Let's begin with the starting design and how it sits. It is an antibody Fv, and its target is a DUF493 domain-containing protein from the fern Ceratopteris richardii. Every structure and binding outcome here is a computational estimate, and none has been measured.

The target: MANGVDRSVEIIEGPEPGYFEVHVRCPKRPTVVELVIIAVERMSSRLYSLNLSMEPSISLSVVAKKAEGRTSEDLAILHDMLKALIDVP

The starting design: VH: QVQLQESGAGLVKPSETLSLTCGVAGGSISSHSWSWIRQPPGKGLEWIGEINKYGTTLYNPSLKSRVTISVDTSKSQFSLKLSSVTAADTAVYYCARLNHEGGRTFYYDYWGQGTLVTVSS VL: DIQMTQSPSILSASVGDRVTITCRASQSIYKWLAWYQQKPGKAPTLVIYDASTLASGVPSRFSGTESGTEFTLTISSLQPDDFATYYCQQDMLFPVTFGQGTKLEIK

This is the structural model for those sequences.
């Protein structure tokens, strides 16, 4: 039985222009952390912090700055990508 | 002008490790993501994996645990190791740069010339 | 894995023809589709990215469109330099996947 672990993705913009936070919670799975990091990095010019907790499940928080030309629409796509990644296909 | 060049042994015995290096000239290796892509003779393209500018790697699940990609920024090189090779691993191996600047989707803008690796007993 | 299915596998055409190559994704990939051209013995070269945006230096006779999960590459008036194998590629979800290729041959 799962430990009541939710699958969630939250993306929060700001407060400084171009900055955003990604918060992912999901069950442990091979390579899920790497997949999330690379998906966020592909939207970013820079990652500023990464906080990972793996017990009892994955809790990953990333603070980043959008790559030049990326918009809130791109972050909405990132949200959908990350949801698909953490949800069973 | 970015240039990529693959190097390594062109003949590998079954069960051994395929090892290739990609030299990167004319650009900063630490500012981009890099991939290995292969093509068996007469066949299509298969993505092997990538390494990003922070050293995070992703590998094709079909090659599961046999792949290691690493980067040496001081030599401006990144490398591929594929362990326990079989005849099915015979292919032209390409290194490529992933472009993700300017809000555009991701594509490979620079490719090496490719190097054939034959797995033969 | 997202499967990319190209059709046709082989297309025979003459210089001056309008040709269309199709790539279908097994699920939504939005506009995250690239097309590559590959000539024998050479590495692939980028033709289209973002489903419809021409790469730098690519002739305007090339165009790309999408409808749902179906993507097309069109060459409006085929030139001798265009005979090659074409691949589509998605990079929305890992692993990165390519179509199996379409060989464009002289008739």

We number sequentially along each chain, and call the binder's residues heavy or light. Heavy CDR-H2 lies against the target helix carrying E34, L35 and I38, and reaches a strand at S45 and L47. The target's R42 forms salt bridges with heavy E50 and light D91. Light CDR-L1 and CDR-L3 cover another target helix around I77 and M81, while the backbone of heavy CDR-H3 meets a target loop at E68 and R70.

## Heavy L58F

Introducing heavy L58F into the binder lowers its predicted affinity. This CDR-H2 leucine rests on the target's L35 and I38. The mutant cannot be placed reliably, so we can only infer that a rigid ring fits this helix surface less well. The start remains our working design, the one we build on.

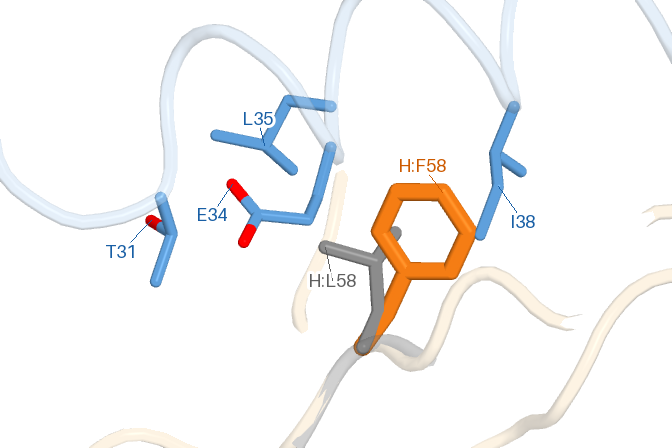
Heavy L58F laid onto the earlier pose, with the old side chain gray, the new one orange, and target residues including L35 and I38 blue. Throughout, dashed lines are the polar contacts of just the one model drawn; the text counts only contacts that most of the models share.

## Light Y30F

Following light Y30F, modelled binding is reduced. In CDR-L1, the tyrosine leans on the target's I77 and hydrogen-bonds to D80. Phenylalanine lacks the hydroxyl for that bond, a plausible cause, although the mutant's pose is uncertain.

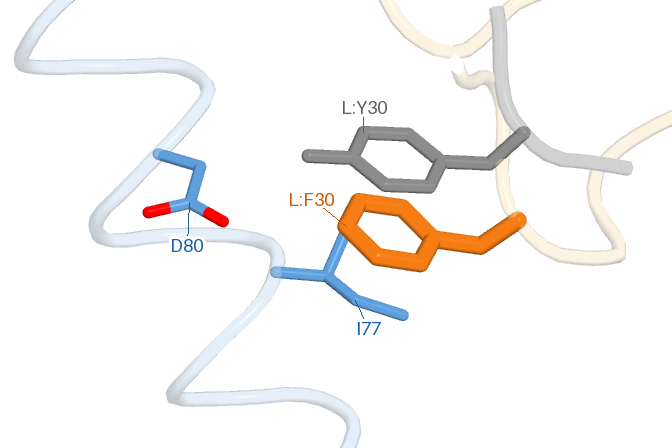
Light Y30F beside the target's I77 and D80.

## Heavy F106D

Between the working design and the heavy F106D mutant, the better predicted binder is the working design. This CDR-H3 phenylalanine lies against the target's R42. You might expect aspartate to pair with the arginine, but no trustworthy pose emerges. Perhaps a third acid is unwelcome where two already surround that charge.

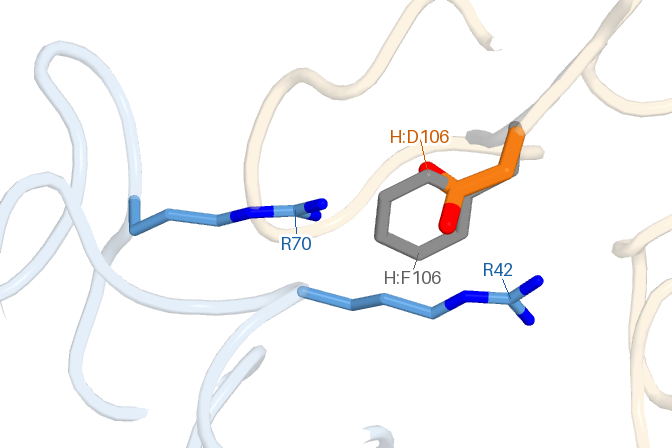
Heavy F106D laid onto the earlier pose, with the target's R42 and R70.

## Heavy K53L

The heavy K53L mutant's computed affinity decreases. The lysine, in CDR-H2, donates a hydrogen bond to the backbone of the target's S45. A leucine side chain cannot do that, which may explain the loss, though its own contacts are unresolved.

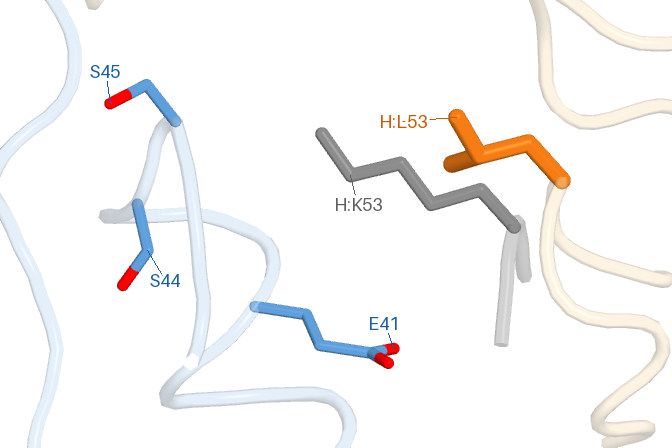
Heavy K53L near the target's E41, S44 and S45.

## Heavy L98D with light M92V

When you put heavy L98D and light M92V into the binder, predicted affinity falls. Heavy L98, in CDR-H3, only grazes the target's R42, while light M92, in CDR-L3, sits against the target's M81. We have added a charge and shortened a hydrophobic side chain at once, with no dependable structure, so neither replacement can take the blame alone.

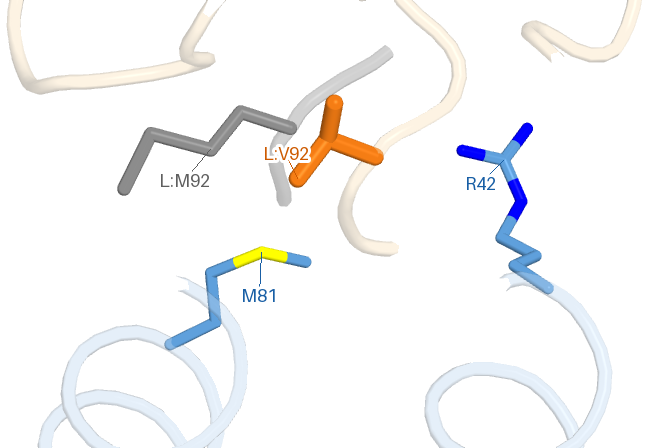
Light M92V with the target's R42 and M81.

## Heavy L58Y

Once heavy L58Y is in place, the binder is expected to bind far more loosely. The leucine's contact with the target's L35 and I38 gives way to no well-defined arrangement. Ring bulk may again be the trouble, compounded by a hydroxyl near a hydrophobic patch.

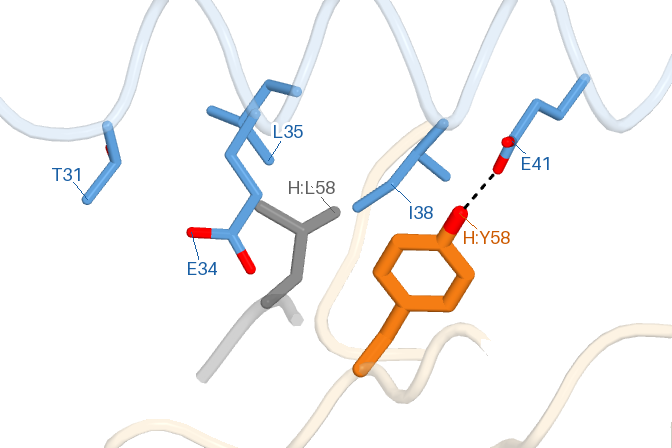
Heavy L58Y among the target's E34, L35, I38 and E41.

## Light D91F

Introducing light D91F lowers the modelled affinity. This CDR-L3 aspartate forms a salt bridge with the target's R42. We cannot say where the phenylalanine settles, but removing the arginine's charge partner is a likely cost.

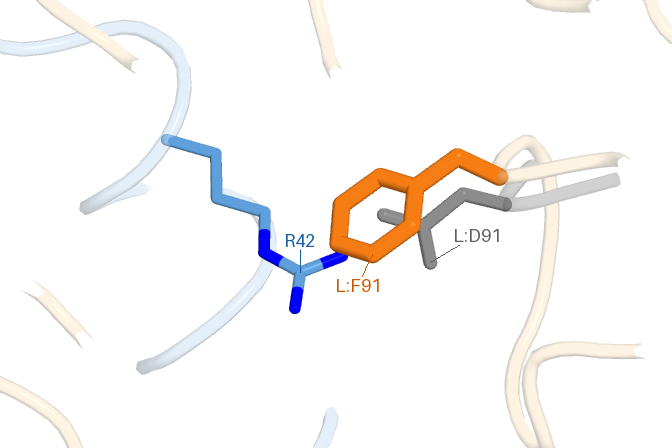
Light D91F beside the target's R42.

## Heavy L58W

Following heavy L58W, predicted binding is reduced. Tryptophan is much larger than the leucine that meets the target's L35 and I38, and it yields no convincing pose. The site seems to disfavor aromatics, though size alone cannot explain why tyrosine fares worse.

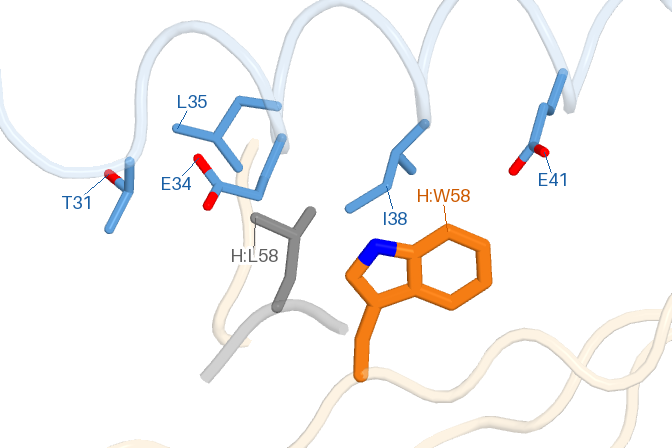
Heavy L58W with the target's E34, L35, I38 and E41.

## Heavy T56N

Of the working design and the heavy T56N mutant, the predictions prefer the working design. This CDR-H2 threonine nestles among the target's E34, I37 and I38. Asparagine's placement is unclear, but it is more polar and lacks the methyl group, so it probably suits those isoleucines less well.

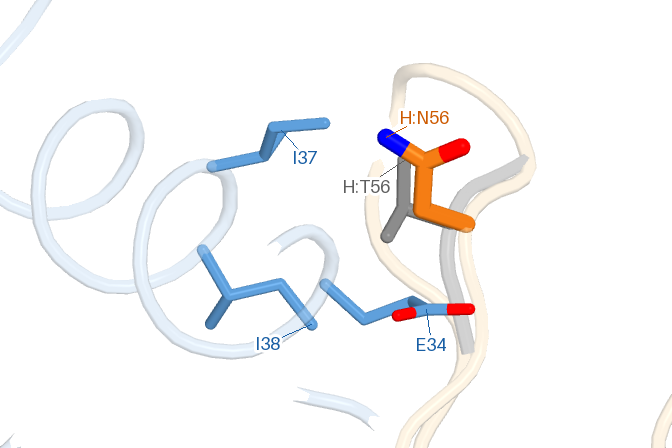
Heavy T56N laid onto the earlier pose, against the target's E34, I37 and I38.

## Heavy L58V with light F94P

With heavy L58V and light F94P, computed affinity increases greatly, and this mutant becomes the working design. The valine keeps the leucine's contacts with the target's L35 and I38 and adds E34. In CDR-L3, the phenylalanine touches the target's L35, I38 and R42, whereas the proline keeps only L35.

The neighbors respond too. Heavy N52 now meets the target's E41, light L93 reaches the target's L85, and light D91 adds a backbone hydrogen bond to the target's R42. Heavy G103 loses its bond to the target's E68. Smaller side chains may let the loops settle closer, but we cannot divide the credit between them.

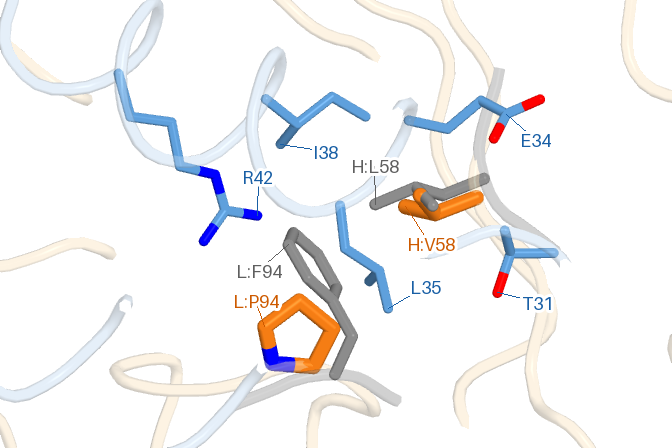
Heavy L58V and light F94P around the target's E34, L35, I38 and R42.

## Light D91Y

When you put light D91Y into this new working design, predicted affinity falls sharply. The aspartate holds the target's R42 through both a salt bridge and a backbone hydrogen bond. Tyrosine gives no reliable pose and, like phenylalanine, removes a charge that appears to matter.

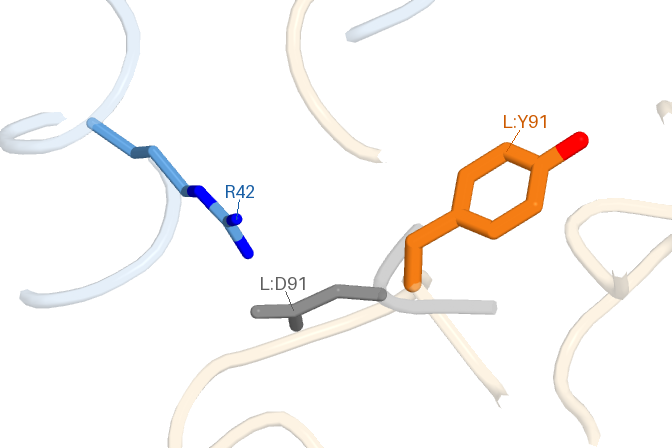
Light D91Y next to the target's R42.

## Heavy L98Y

Once it carries heavy L98Y, the binder is expected to bind more loosely. Where leucine just brushes the target's R42, tyrosine presses against it. Heavy R104 also gains a salt bridge to the target's E73 and contact with D74. These gains do not explain the decline.

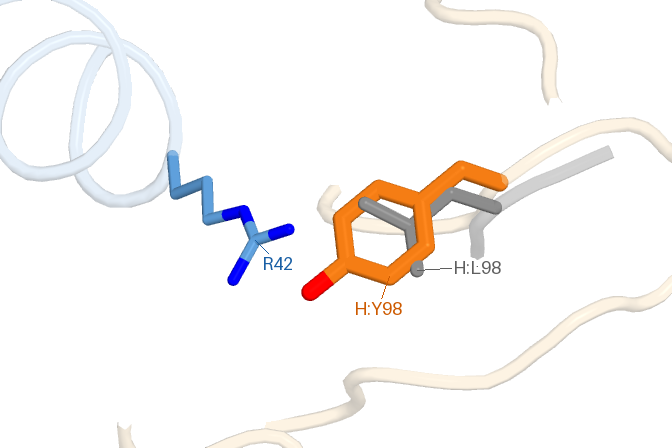
Heavy L98Y with the target's R42.

## Light M92Y

Introducing light M92Y raises predicted affinity, and we carry it forward. Tyrosine lies against the target's M81, as methionine does, and light P94 gains contact with the target's L85. Aromatic rings often pair well with methionine, so broader coverage of this hydrophobic helix face is a reasonable interpretation.

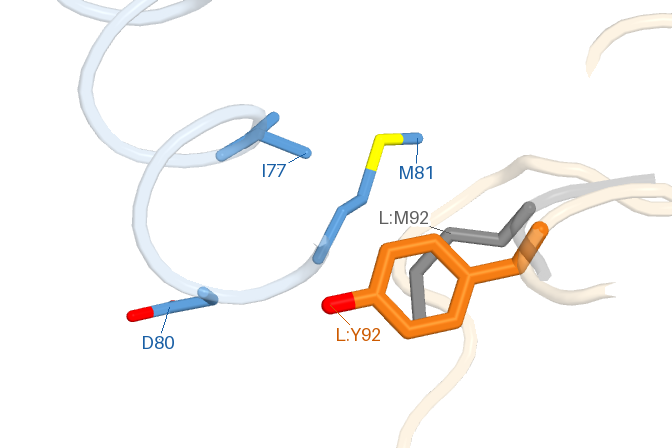
Light M92Y by the target's I77, D80 and M81.

## Heavy K53S with light Y30K

Following heavy K53S and light Y30K, modelled binding is greatly reduced. In the working design, heavy K53 only skims the target's E41 and S45, and serine makes a hydrogen bond to E41. At light 30, lysine turns the hydrogen bond with the target's D80 into a salt bridge but gives up the contact with I77. That lost packing may outweigh the polar gains, though either replacement could be responsible.

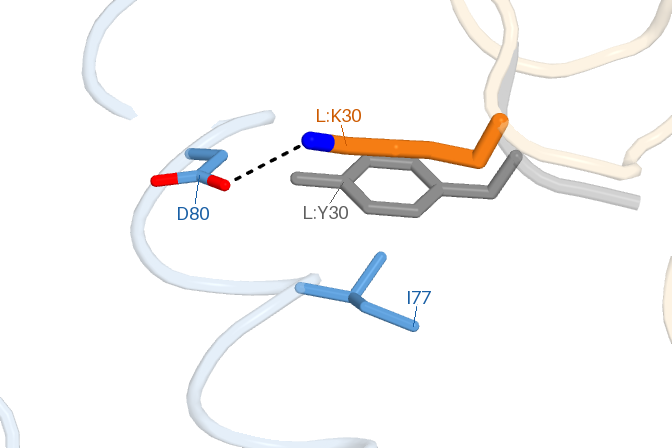
Light Y30K with the target's I77 and D80.

## Heavy F106P

Between the working design and the heavy F106P mutant, the better predicted binder is the mutant, so we keep it. Phenylalanine rests on the target's R42, while proline hardly reaches it, so that contact does not explain the gain. Proline may favor a useful CDR-H3 shape without the charge that aspartate brings.

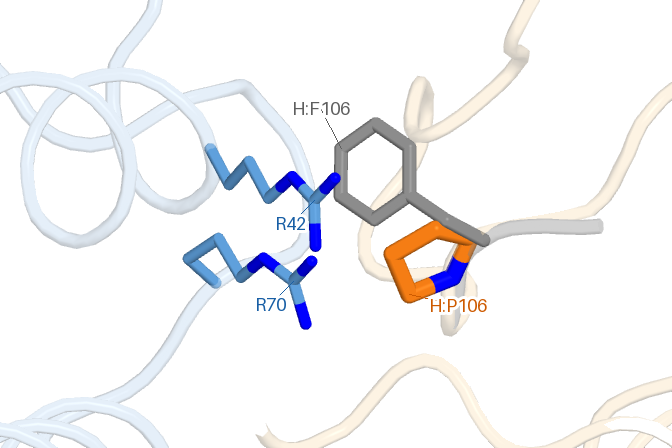
Heavy F106P near the target's R42 and R70.

## What this target wants

The best design of the series combines heavy L58V and F106P with light M92Y and F94P, and is predicted to bind far better than the start.

Its sequence: VH: QVQLQESGAGLVKPSETLSLTCGVAGGSISSHSWSWIRQPPGKGLEWIGEINKYGTTVYNPSLKSRVTISVDTSKSQFSLKLSSVTAADTAVYYCARLNHEGGRTPYYDYWGQGTLVTVSS VL: DIQMTQSPSILSASVGDRVTITCRASQSIYKWLAWYQQKPGKAPTLVIYDASTLASGVPSRFSGTESGTEFTLTISSLQPDDFATYYCQQDYLPPVTFGQGTKLEIK

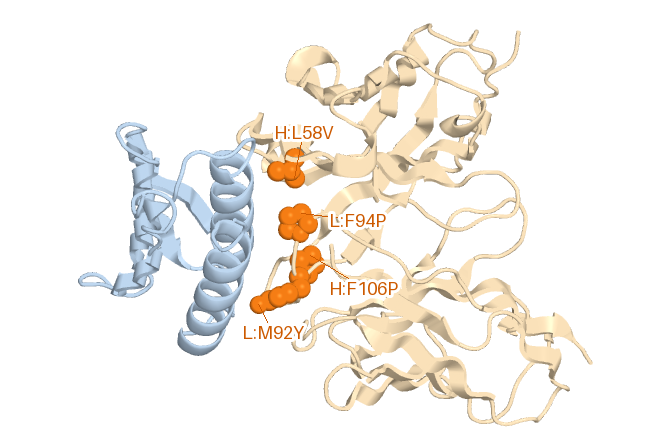
The whole final complex, with the target pale blue, the binder pale orange, and side chains that differ from the start as orange spheres.

In this confidently modelled interface, heavy E50 and light D91 pair with the target's R42, and heavy H100 bonds to its backbone. Heavy K53 and Y54 hydrogen-bond to the target's strand, and the backbone of heavy G103 and R104 holds its loop. The predictions favor keeping the acid at light 91 and the lysine at heavy 53, with proline at heavy 106.

Against the target's L35 and I38, they favor compact side chains: threonine at heavy 56, and valine at heavy 58 together with proline at light 94. Along the target's I77 to L85, they favor broad hydrophobic coverage from light Y30, W32, Y92 and L93, with a hydroxyl for the target's D80.

They argue against aromatics at heavy 58 or light 91, tyrosine at heavy 98, and aspartate at heavy 106. So give this target compact residues on one helix, rings on the other, and the existing acidic partners for its arginine.